A nanobody against phosphoglycolate phosphatase, round by round

The surface this nanobody covers on its target, a phosphoglycolate phosphatase from Acidobacteriota, is made of several helices and a neighbouring loop. Charged glutamates and arginines lie there among hydrophobic side chains and exposed backbone.

Target sequence: MRLVLFDIDGTLLSCGRQVGEMFLAALEEVYQRPCAIDGYSFAGKTDPQIVLDLLTAAGLERPAILERLPRMQQLYLGWLEERLDPERMRLLPGVREVLGRLASRRDLQLGLLTGNWRRGAMAKLGRFGLESHFPFGAFGDDGVDRPSLLPVALDRAERVSGRRFRAEETVIVGDSLLDVACGRAHGVPVLAVATGFTSGDALASGGASWVVENLLAAESLLSSHAA

Starting nanobody: EVQLVESGGGLVQTGDSLRLSCAASGSTFGILFTAWFRQAPGKQRELVARVFSSGITRYADFAKVRFTISRDTAKQTVYLQMSSLRPEDTAVYYCAVYSDAFLYWGQGTQVTVSS

The two are predicted to dock like this:
Amino acid sequence: MRLVLFDIDGTLLSCGRQVGEMFLAALEEVYQRPCAIDGYSFAGKTDPQIVLDLLTAAGLERPAILERLPRMQQLYLGWLEERLDPERMRLLPGVREVLGRLASRRDLQLGLLTGNWRRGAMAKLGRFGLESHFPFGAFGDDGVDRPSLLPVALDRAERVSGRRFRAEETVIVGDSLLDVACGRAHGVPVLAVATGFTSGDALASGGASWVVENLLAAESLLSSHAA
Amino acid sequence: EVQLVESGGGLVQTGDSLRLSCAASGSTFGILFTAWFRQAPGKQRELVARVFSSGITRYADFAKVRFTISRDTAKQTVYLQMSSLRPEDTAVYYCAVYSDAFLYWGQGTQVTVSS
């Protein structure tokens, strides 16, 4: 049995600009500071990492950021649940077909490894009903630093499957350099899809174990030879 | 740990109404949402409707006119009111909750709509 851990944004789906817009609006509403995003990439970062990065750059100290974080989080997540516009969202190529086939496999355990807060992940996936393929996940609620999420995912995978997965039995599927870095920090192979903001060349140079155009091209690499 | 029990399915005719119930028990602390999914023979499981812990509801496009999701927090029960049923609504209907970091499913209840 193998464990396959999926990122969401840029890997399974795209929400367009609306999510970043709501995120920034919630930050500005709660912290009363305009946030400059010129040159700042959201790609692969956890939601709490983005909060800390932007507000530290805006001159706030960490305790002041953390004090108001629950209010910002509730506002943003409420807006996502209410306002996420399906006409500005898309499934990435092959996602519905490939996930459907992988989820029917008894030799694979699927899960999420994402920087989104839990509620945000479920609001996005829920638009397409994709949450039904993922019995568990590790989320931005579980840590600021993306590599710290992998041990959490492994513990929850064990609770769901009844077995502990080794690094060589695990694969991360993601679209960002932070997905690649997360796998490298734990000796876990990364199958990078070039469907997000990061080029295939950059993903390869960053040390991805495989780089493919999209999830359709990835499927044979995720298949068990014994199944 | 959350346990879910669906009820209210059955055999009905085109144009009929049904109300499905999903009773939740166990540790219901930390539920993010409750959802109804359905799975027709040979098809993938698909979202029908959700209700978030905040009370906000969301529907799949096929459901938003004919189906209504609602919640009775005192009974820990979520309902799916289905009206103007069609043969294509024939499926096993599943209740699901996301609680903490885990997805929990009920056993499903069969809805069969004859022409």
């Amino acid at each position: 049995m193998r464990l396959v851990l999926f990122d969401i944004d840029g890997t399974l789906l795209s929400c367009g600009r609306q999510v970043g817009e709501m995120f920034l609006a919630a930050l500005e509403e709660v912290y009363q500071r305009p946030c400059a995003i010129d040159g700042y990439s959201f790609a692969g970062k956890t939601d709490p990492q983005i909060v800390l990065d932007l507000l530290t750059a805006a001159g706030l100290e960490r305790p002041a950021i953390l004090e108001r974080l629950p209010r910002m989080q509730q506002l943003y997540l409420g807006w996502l649940e209410e306002r996420l516009d399906p006409e500005r969202m898309r499934l990435l190529p092959g996602v519905r077909e490939v996930l459907g086939r992988l989820a029917s496999r008894r030799d694979l355990q699927l899960g999420l490894l994402t920087g989104n807060w839990r509620r945000g992940a479920m609001a996005k996936l829920g638009r397409f009903g994709l949450e039904s393929h993922f019995p568990f996940g590790a989320f931005g609620d579980d840590g600021v630093d993306r590599p710290s999420l992998l041990p959490v995912a492994l513990d929850r995978a064990e609770r769901v499957s009844g077995r502990r997965f080794r690094a060589e039995e695990t694969v991360i599927v993601g679209d960002s350099l932070l997905d690649v870095a997360c796998g490298r920090a734990h000796g876990v192979p990364v199958l990078a899809v070039a469907t997000g903001f990061t080029s295939g060349d950059a993903l390869a140079s960053g040390g991805a174990s495989w780089v493919v155009e999209n999830l359709l091209a990835a499927e044979s690499l995720l298949s068990s030879h014994a199944a | 740990e959350v346990q879910l029990v669906e009820s209210g399915g059955g055999l009905v005719q085109t144009g009929d109404s049904l109300r499905l119930s999903c009773a939740a028990s166990g540790s219901t602390f930390g539920i993010l949402f409750t959802a109804w999914f359905r799975q027709a023979p040979g098809k993938q499981r698909e979202l029908v409707a959700r209700v978030f812990s905040s009370g906000i509801t969301r529907y799949a496009d096929f459901a938003k006119v004919r189906f209504t999701i609602s919640r009775d927090t005192a009974k820990q029960t979520v309902y799916l009111q289905m009206s103007s049923l069609r043969p294509e609504d024939t499926a096993v209907y599943y209740c699901a909750v996301y609680s903490d970091a885990f997805l929990y499913w009920g056993q499903g209840t069969q809805v069969t709509v004859s022409s």

Every structure here, and every gain, loss or tie, is computed rather than measured. Residues are numbered sequentially along each chain, without an antibody numbering scheme.

At the start, the binder's CDR1 loop rests near target Arg118 and Met122, and CDR2 faces target Glu81 and Glu82. CDR3 follows the target loop from Pro135 to Gly137 and reaches the helix bearing Arg156. Each round makes replacements in the current lead, the best design so far.

Round 1 pairs Phe52Pro with Phe102Met, and the complex is predicted to hold together far less tightly than with the starting design. Binder Phe52, in CDR2, had leaned on target Glu81, while Phe102, in CDR3, sat among target Phe136, Arg156, Arg159 and Val160. The variant has no reliable placement. Both rings are gone and proline may distort CDR2, but these effects cannot be separated. Neither replacement is kept.

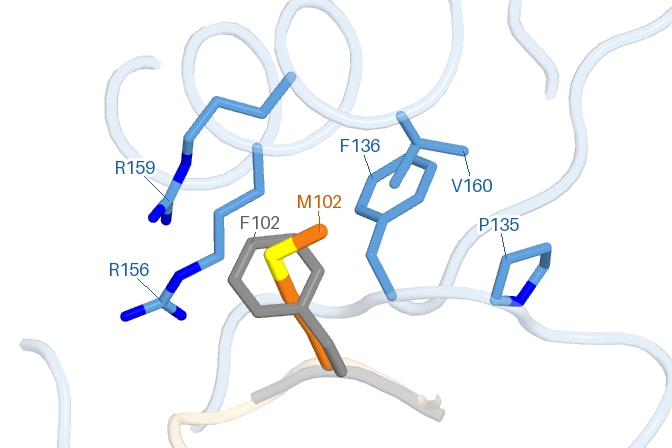
Phe102Met, with the old side chain gray, the new one orange, and target residues including Phe136, Arg156 and Val160 blue. Only one of the repeated predictions is pictured each time, with dashes for its possible hydrogen bonds; some don't hold up in repeat predictions, and the text doesn't count them.

Round 2 tries Phe52Lys, which taken alone is predicted to bind far less tightly than the current lead. A lysine near target Glu81 might look attractive, yet no dependable binding arrangement emerges. The ring's packing against that glutamate probably offers something a flexible, charged chain cannot, and Phe52 stays.

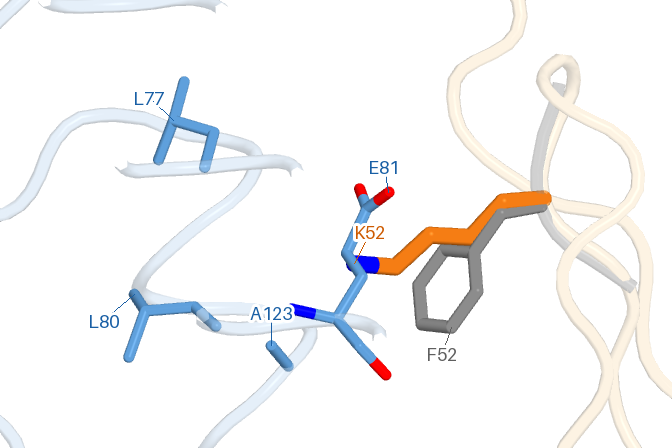
Phe52Lys laid onto the earlier design's pose, beside target Leu77, Leu80, Glu81 and Ala123.

Should Phe102Trp be made, as in round 3, recognition of the target is expected to deteriorate sharply. The variant cannot be placed with confidence. Tryptophan is still aromatic, so the likely difficulty is fitting its larger ring between target Phe136 and the Arg156 helix. The lead is unchanged.

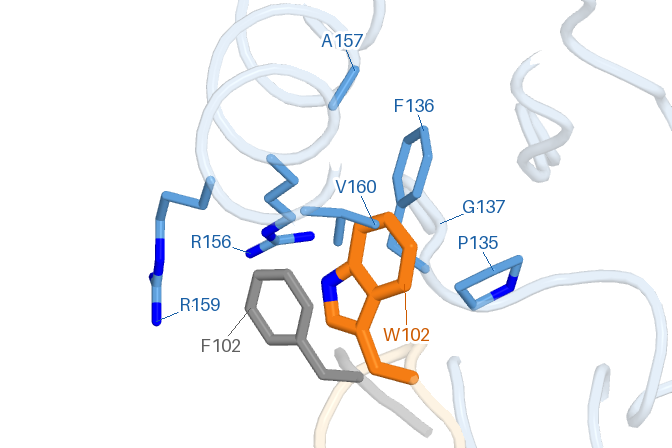
Phe102Trp laid onto the earlier design's pose, among target Phe136, Arg156, Arg159 and Val160.

Round 4 brings Ile56Arg, whose predicted binding is about the same as the current lead's. This CDR2 arginine lies against target Glu81 and Glu82 as isoleucine did, without forming a salt bridge, and binder Arg58 loses its hydrogen bond to the Glu82 backbone. Nearby opposite charges do not guarantee a gain. Ile56 is retained.

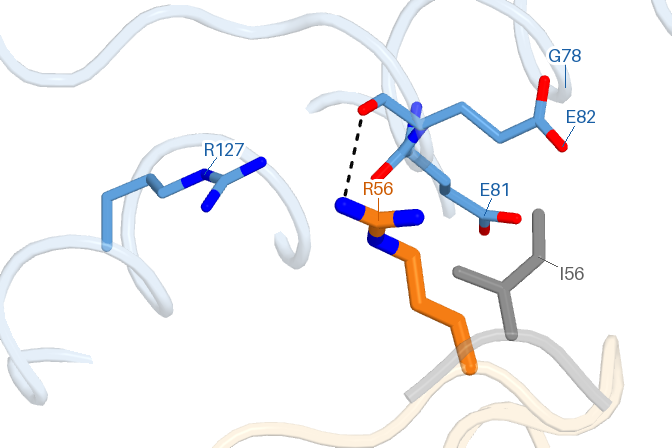
Ile56Arg beside target Gly78, Glu81, Glu82 and Arg127.

Carrying Leu103Phe in round 5, the binder forms a far weaker predicted interaction. Leu103, in CDR3, had fitted against target Ser132 and Pro135, with a hydrogen bond between its backbone and that of Pro135. The variant finds no convincing position, perhaps because a bulky ring pushes those backbones apart. Leucine stays.

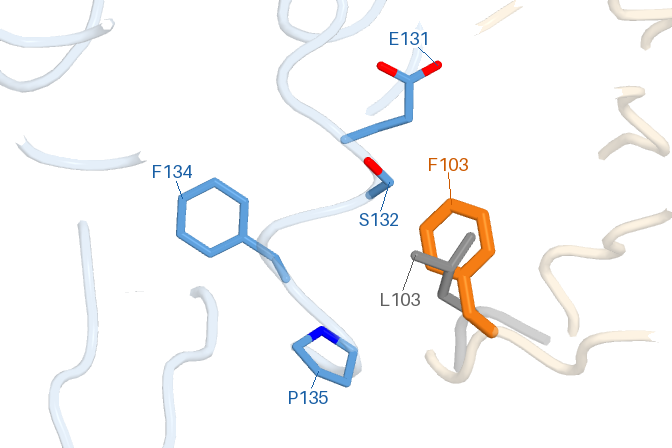
Leu103Phe beside target Glu131, Ser132, Phe134 and Pro135.

Round 6 checks Phe52Tyr, and predicted affinity goes up. Tyrosine rests on target Glu81 just as phenylalanine did, preserving the ring that proline and lysine removed. Its hydroxyl may suit these polar surroundings, although it shows no new hydrogen bond and the contacts do not explain the gain. This variant becomes the current lead.

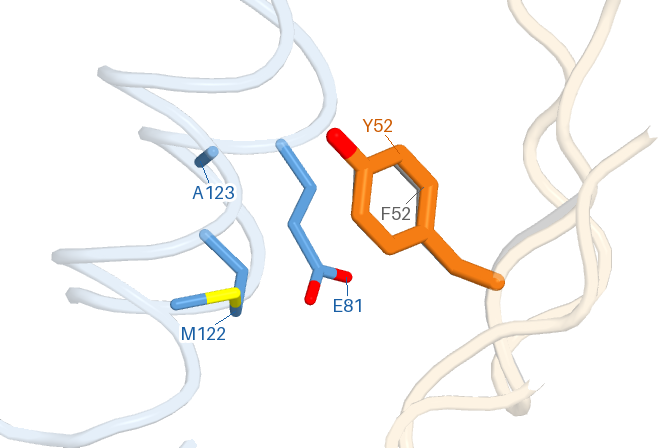
Phe52Tyr near target Glu81, Met122 and Ala123.

Round 7 combines Ile56Asn with Leu103Phe, and the modelled complex is far less tight than the current lead's. No trustworthy placement shows what becomes of Ile56's contacts with target Glu81 and Glu82, or Leu103's with the target loop. Leu103Phe was damaging alone and could account for the loss, leaving the asparagine's effect unknown. Both are dropped.

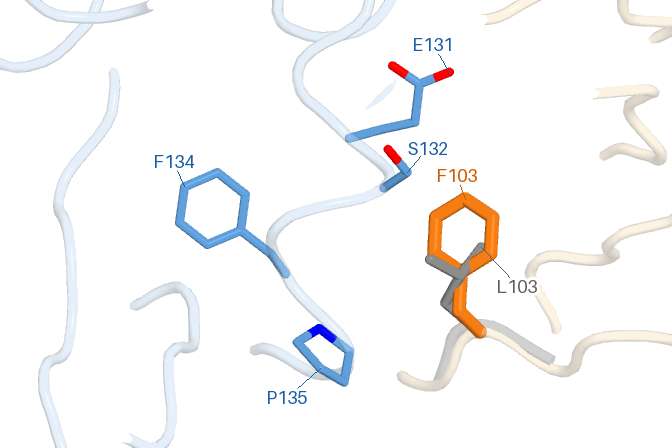
Leu103Phe, one of this round's replacements, with target Ser132, Phe134 and Pro135.

Taken together, Ser54Asp and Phe102Tyr in round 8 are predicted to bind far less tightly. In the current lead, CDR2's Ser54 hydrogen-bonds to target Glu81, which an aspartate could repel. Tyrosine meanwhile adds a hydroxyl where binder Phe102 meets target Phe136 and Val160. Either could be responsible, and the variant has no reliable arrangement to inspect. Neither is carried forward.

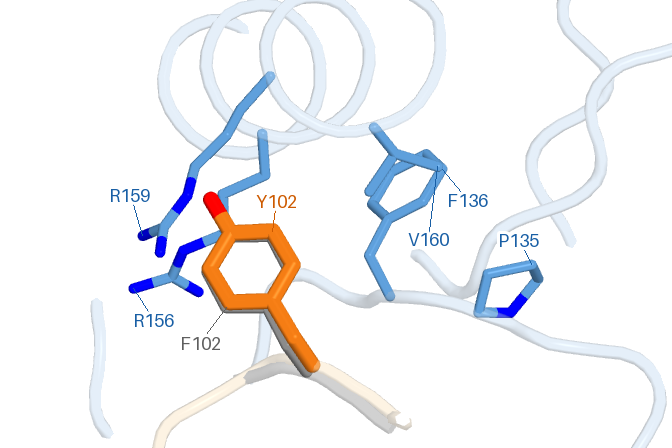
Phe102Tyr among target Pro135, Phe136, Arg156, Arg159 and Val160.

If Ala101His is made, as in round 9, recognition is expected to worsen greatly. This small CDR3 alanine had touched target Arg156 while its backbone hydrogen-bonded to that of target Gly137. The variant's position is uncertain, but such a close approach plausibly leaves too little room for histidine. Ala101 remains.

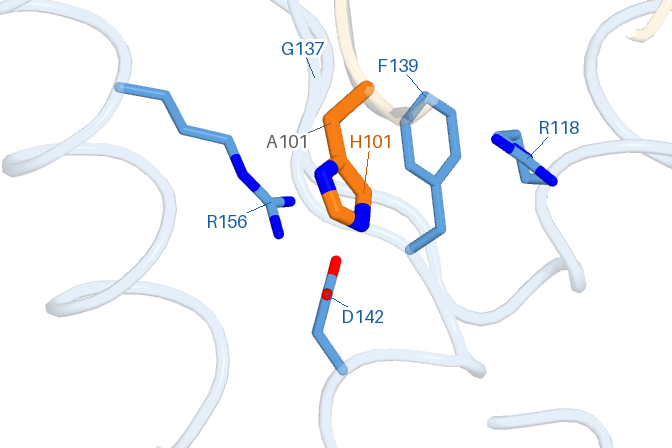
Ala101His near target Arg118, Gly137, Phe139 and Arg156.

Round 10 brings Leu32Tyr and Ile56Ser, with binding computed to be far looser. Leu32, in CDR1, had lain against target Arg118 and Arg119, and Ile56 against target Glu81 and Glu82. Tyrosine may crowd the first site, or serine may cover too little of the second. The variant cannot be placed reliably and neither replacement is tested alone, so the cause stays open. Both are discarded.

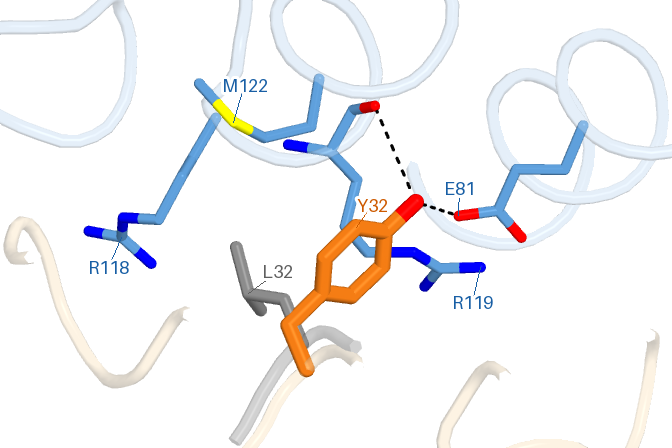
Leu32Tyr near target Glu81, Arg118, Arg119 and Met122.

Carrying Phe29Asp and Arg58Glu in round 11, the binder forms a stronger predicted interaction than the current lead. In CDR2, Arg58's hydrogen bonding to the backbone of target Glu81 and Glu82 gives way to Glu58 lying against target Arg127 in a salt bridge. Elsewhere, binder Tyr98 trades target Phe139 for Arg118, and binder Phe33 picks up target Glu131, a contact also seen at the start.

Position 29, in CDR1, has no lasting contact before or after. The new charge pair is therefore the more obvious explanation, but no variant isolates it. Both replacements join Tyr52 in the current lead.

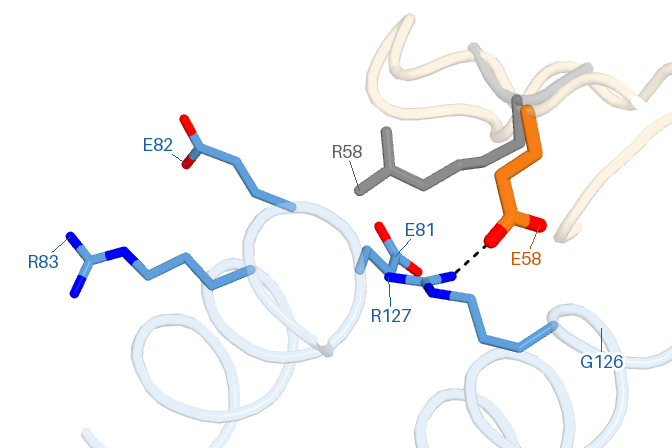
Arg58Glu with target Glu81, Glu82, Gly126 and Arg127.

Round 12 checks Phe102Ile, and predicted affinity falls steeply. Isoleucine still touches target Val160 but loses Phe136, Arg156 and Arg159. Binder Phe33 also leaves target Glu131, and binder Asp100 loses a backbone hydrogen bond to target Arg118. New contacts from binder Tyr98 and Ala101 to target Phe139 do not compensate. The site seems to need the reach and flat shape of phenylalanine, which stays.

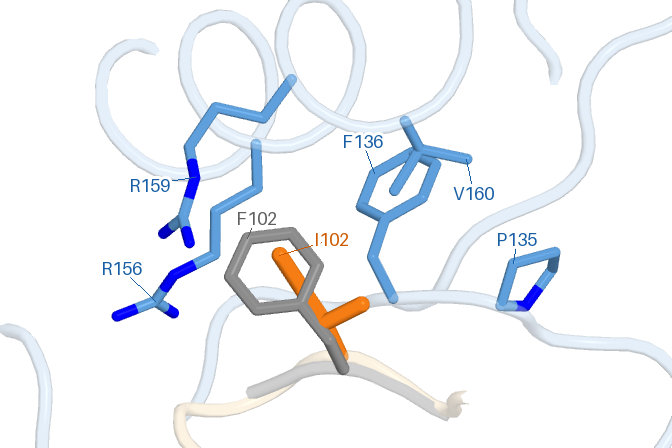
Phe102Ile among target Phe136, Arg156, Arg159 and Val160.

With Gly30Asp in round 13, the complex is predicted to be about as tight as the current lead's. Neither residue makes a persistent target contact from this CDR1 position, which fits the neutral result. The lead keeps Gly30.

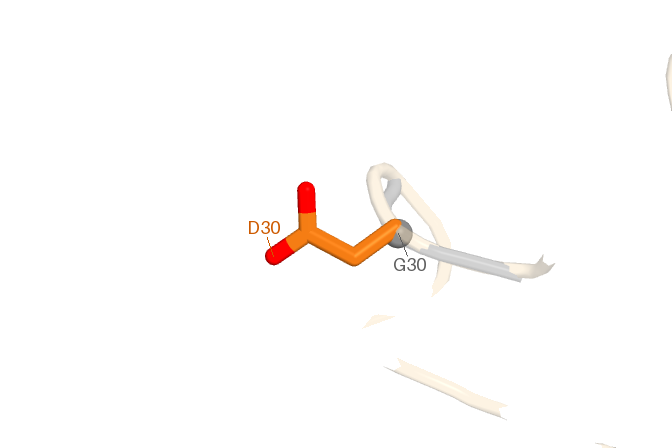
Gly30Asp, with no target residue close enough to be drawn.

Taken alone, Leu103Tyr in round 14 is expected to bind far less tightly. Leucine's close fit to target Ser132 and Pro135 gives way to no dependable arrangement. This echoes phenylalanine at the same position and suggests that an aromatic ring fits poorly, with or without a hydroxyl. Leu103 is kept.

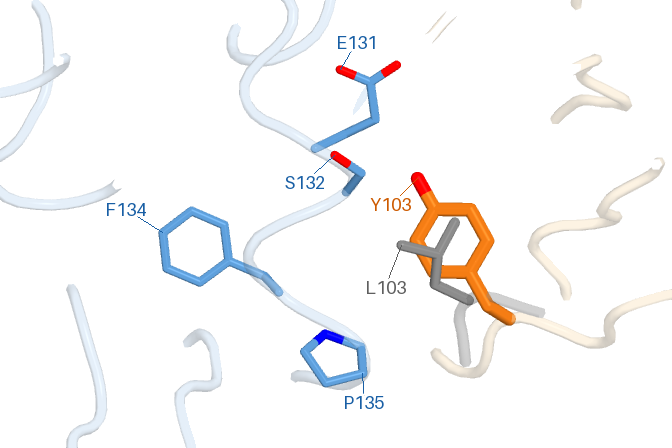
Leu103Tyr beside target Glu131, Ser132, Phe134 and Pro135.

Should Arg50Met be made, as in round 15, predicted recognition deteriorates severely. In the current lead, this CDR2 arginine rests on target Gly126, hydrogen-bonds to its backbone and forms a salt bridge with target Glu131. Methionine can supply neither polar interaction, and the binder is modelled in a different pose, with Met50 against target Leu66. Arg50 probably helps set the orientation, and it stays.

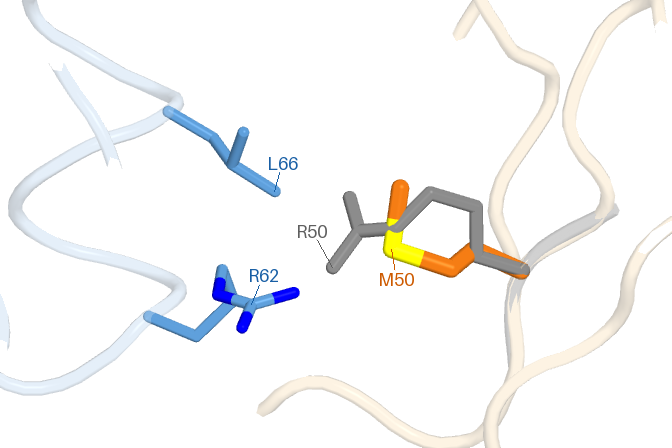
Arg50Met, with the old binder laid onto the new pose, near target Arg62 and Leu66.

The best design overall is the round 11 lead, carrying Phe29Asp, Phe52Tyr and Arg58Glu. It is predicted to bind far better than the start, although its modelled interface is only moderately certain.

Final nanobody: EVQLVESGGGLVQTGDSLRLSCAASGSTDGILFTAWFRQAPGKQRELVARVYSSGITEYADFAKVRFTISRDTAKQTVYLQMSSLRPEDTAVYYCAVYSDAFLYWGQGTQVTVSS

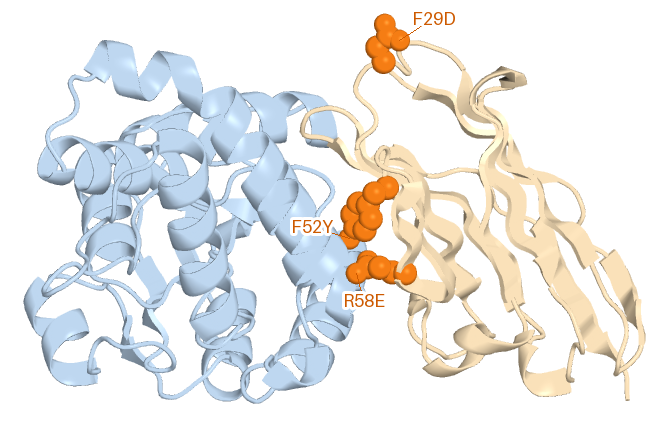
The whole final complex, with the target pale blue, the binder pale orange, and the side chains from Phe29Asp, Phe52Tyr and Arg58Glu as orange spheres.

The predictions favor a binder whose CDR3 fits closely along the target loop. That means a small alanine at 101 and a leucine at 103, pairing their backbones with target Gly137 and Pro135, and a phenylalanine at 102 spanning target Phe136 and the Arg156 helix. In CDR2 they favor arginine at 50 for target Gly126 and Glu131, and an aromatic ring at 52, preferably tyrosine, against target Glu81. Glutamate at 58 facing target Arg127 also appears favorable, though it is tested only alongside Asp29.

The case for keeping binder Leu32 and Ser54 rests on paired replacements, while arginine at 56 and aspartate at 30 are tolerated without benefit. The changes the predictions most clearly disfavor are histidine at 101, tryptophan or isoleucine at 102, aromatic rings at 103, lysine at 52 and methionine at 50.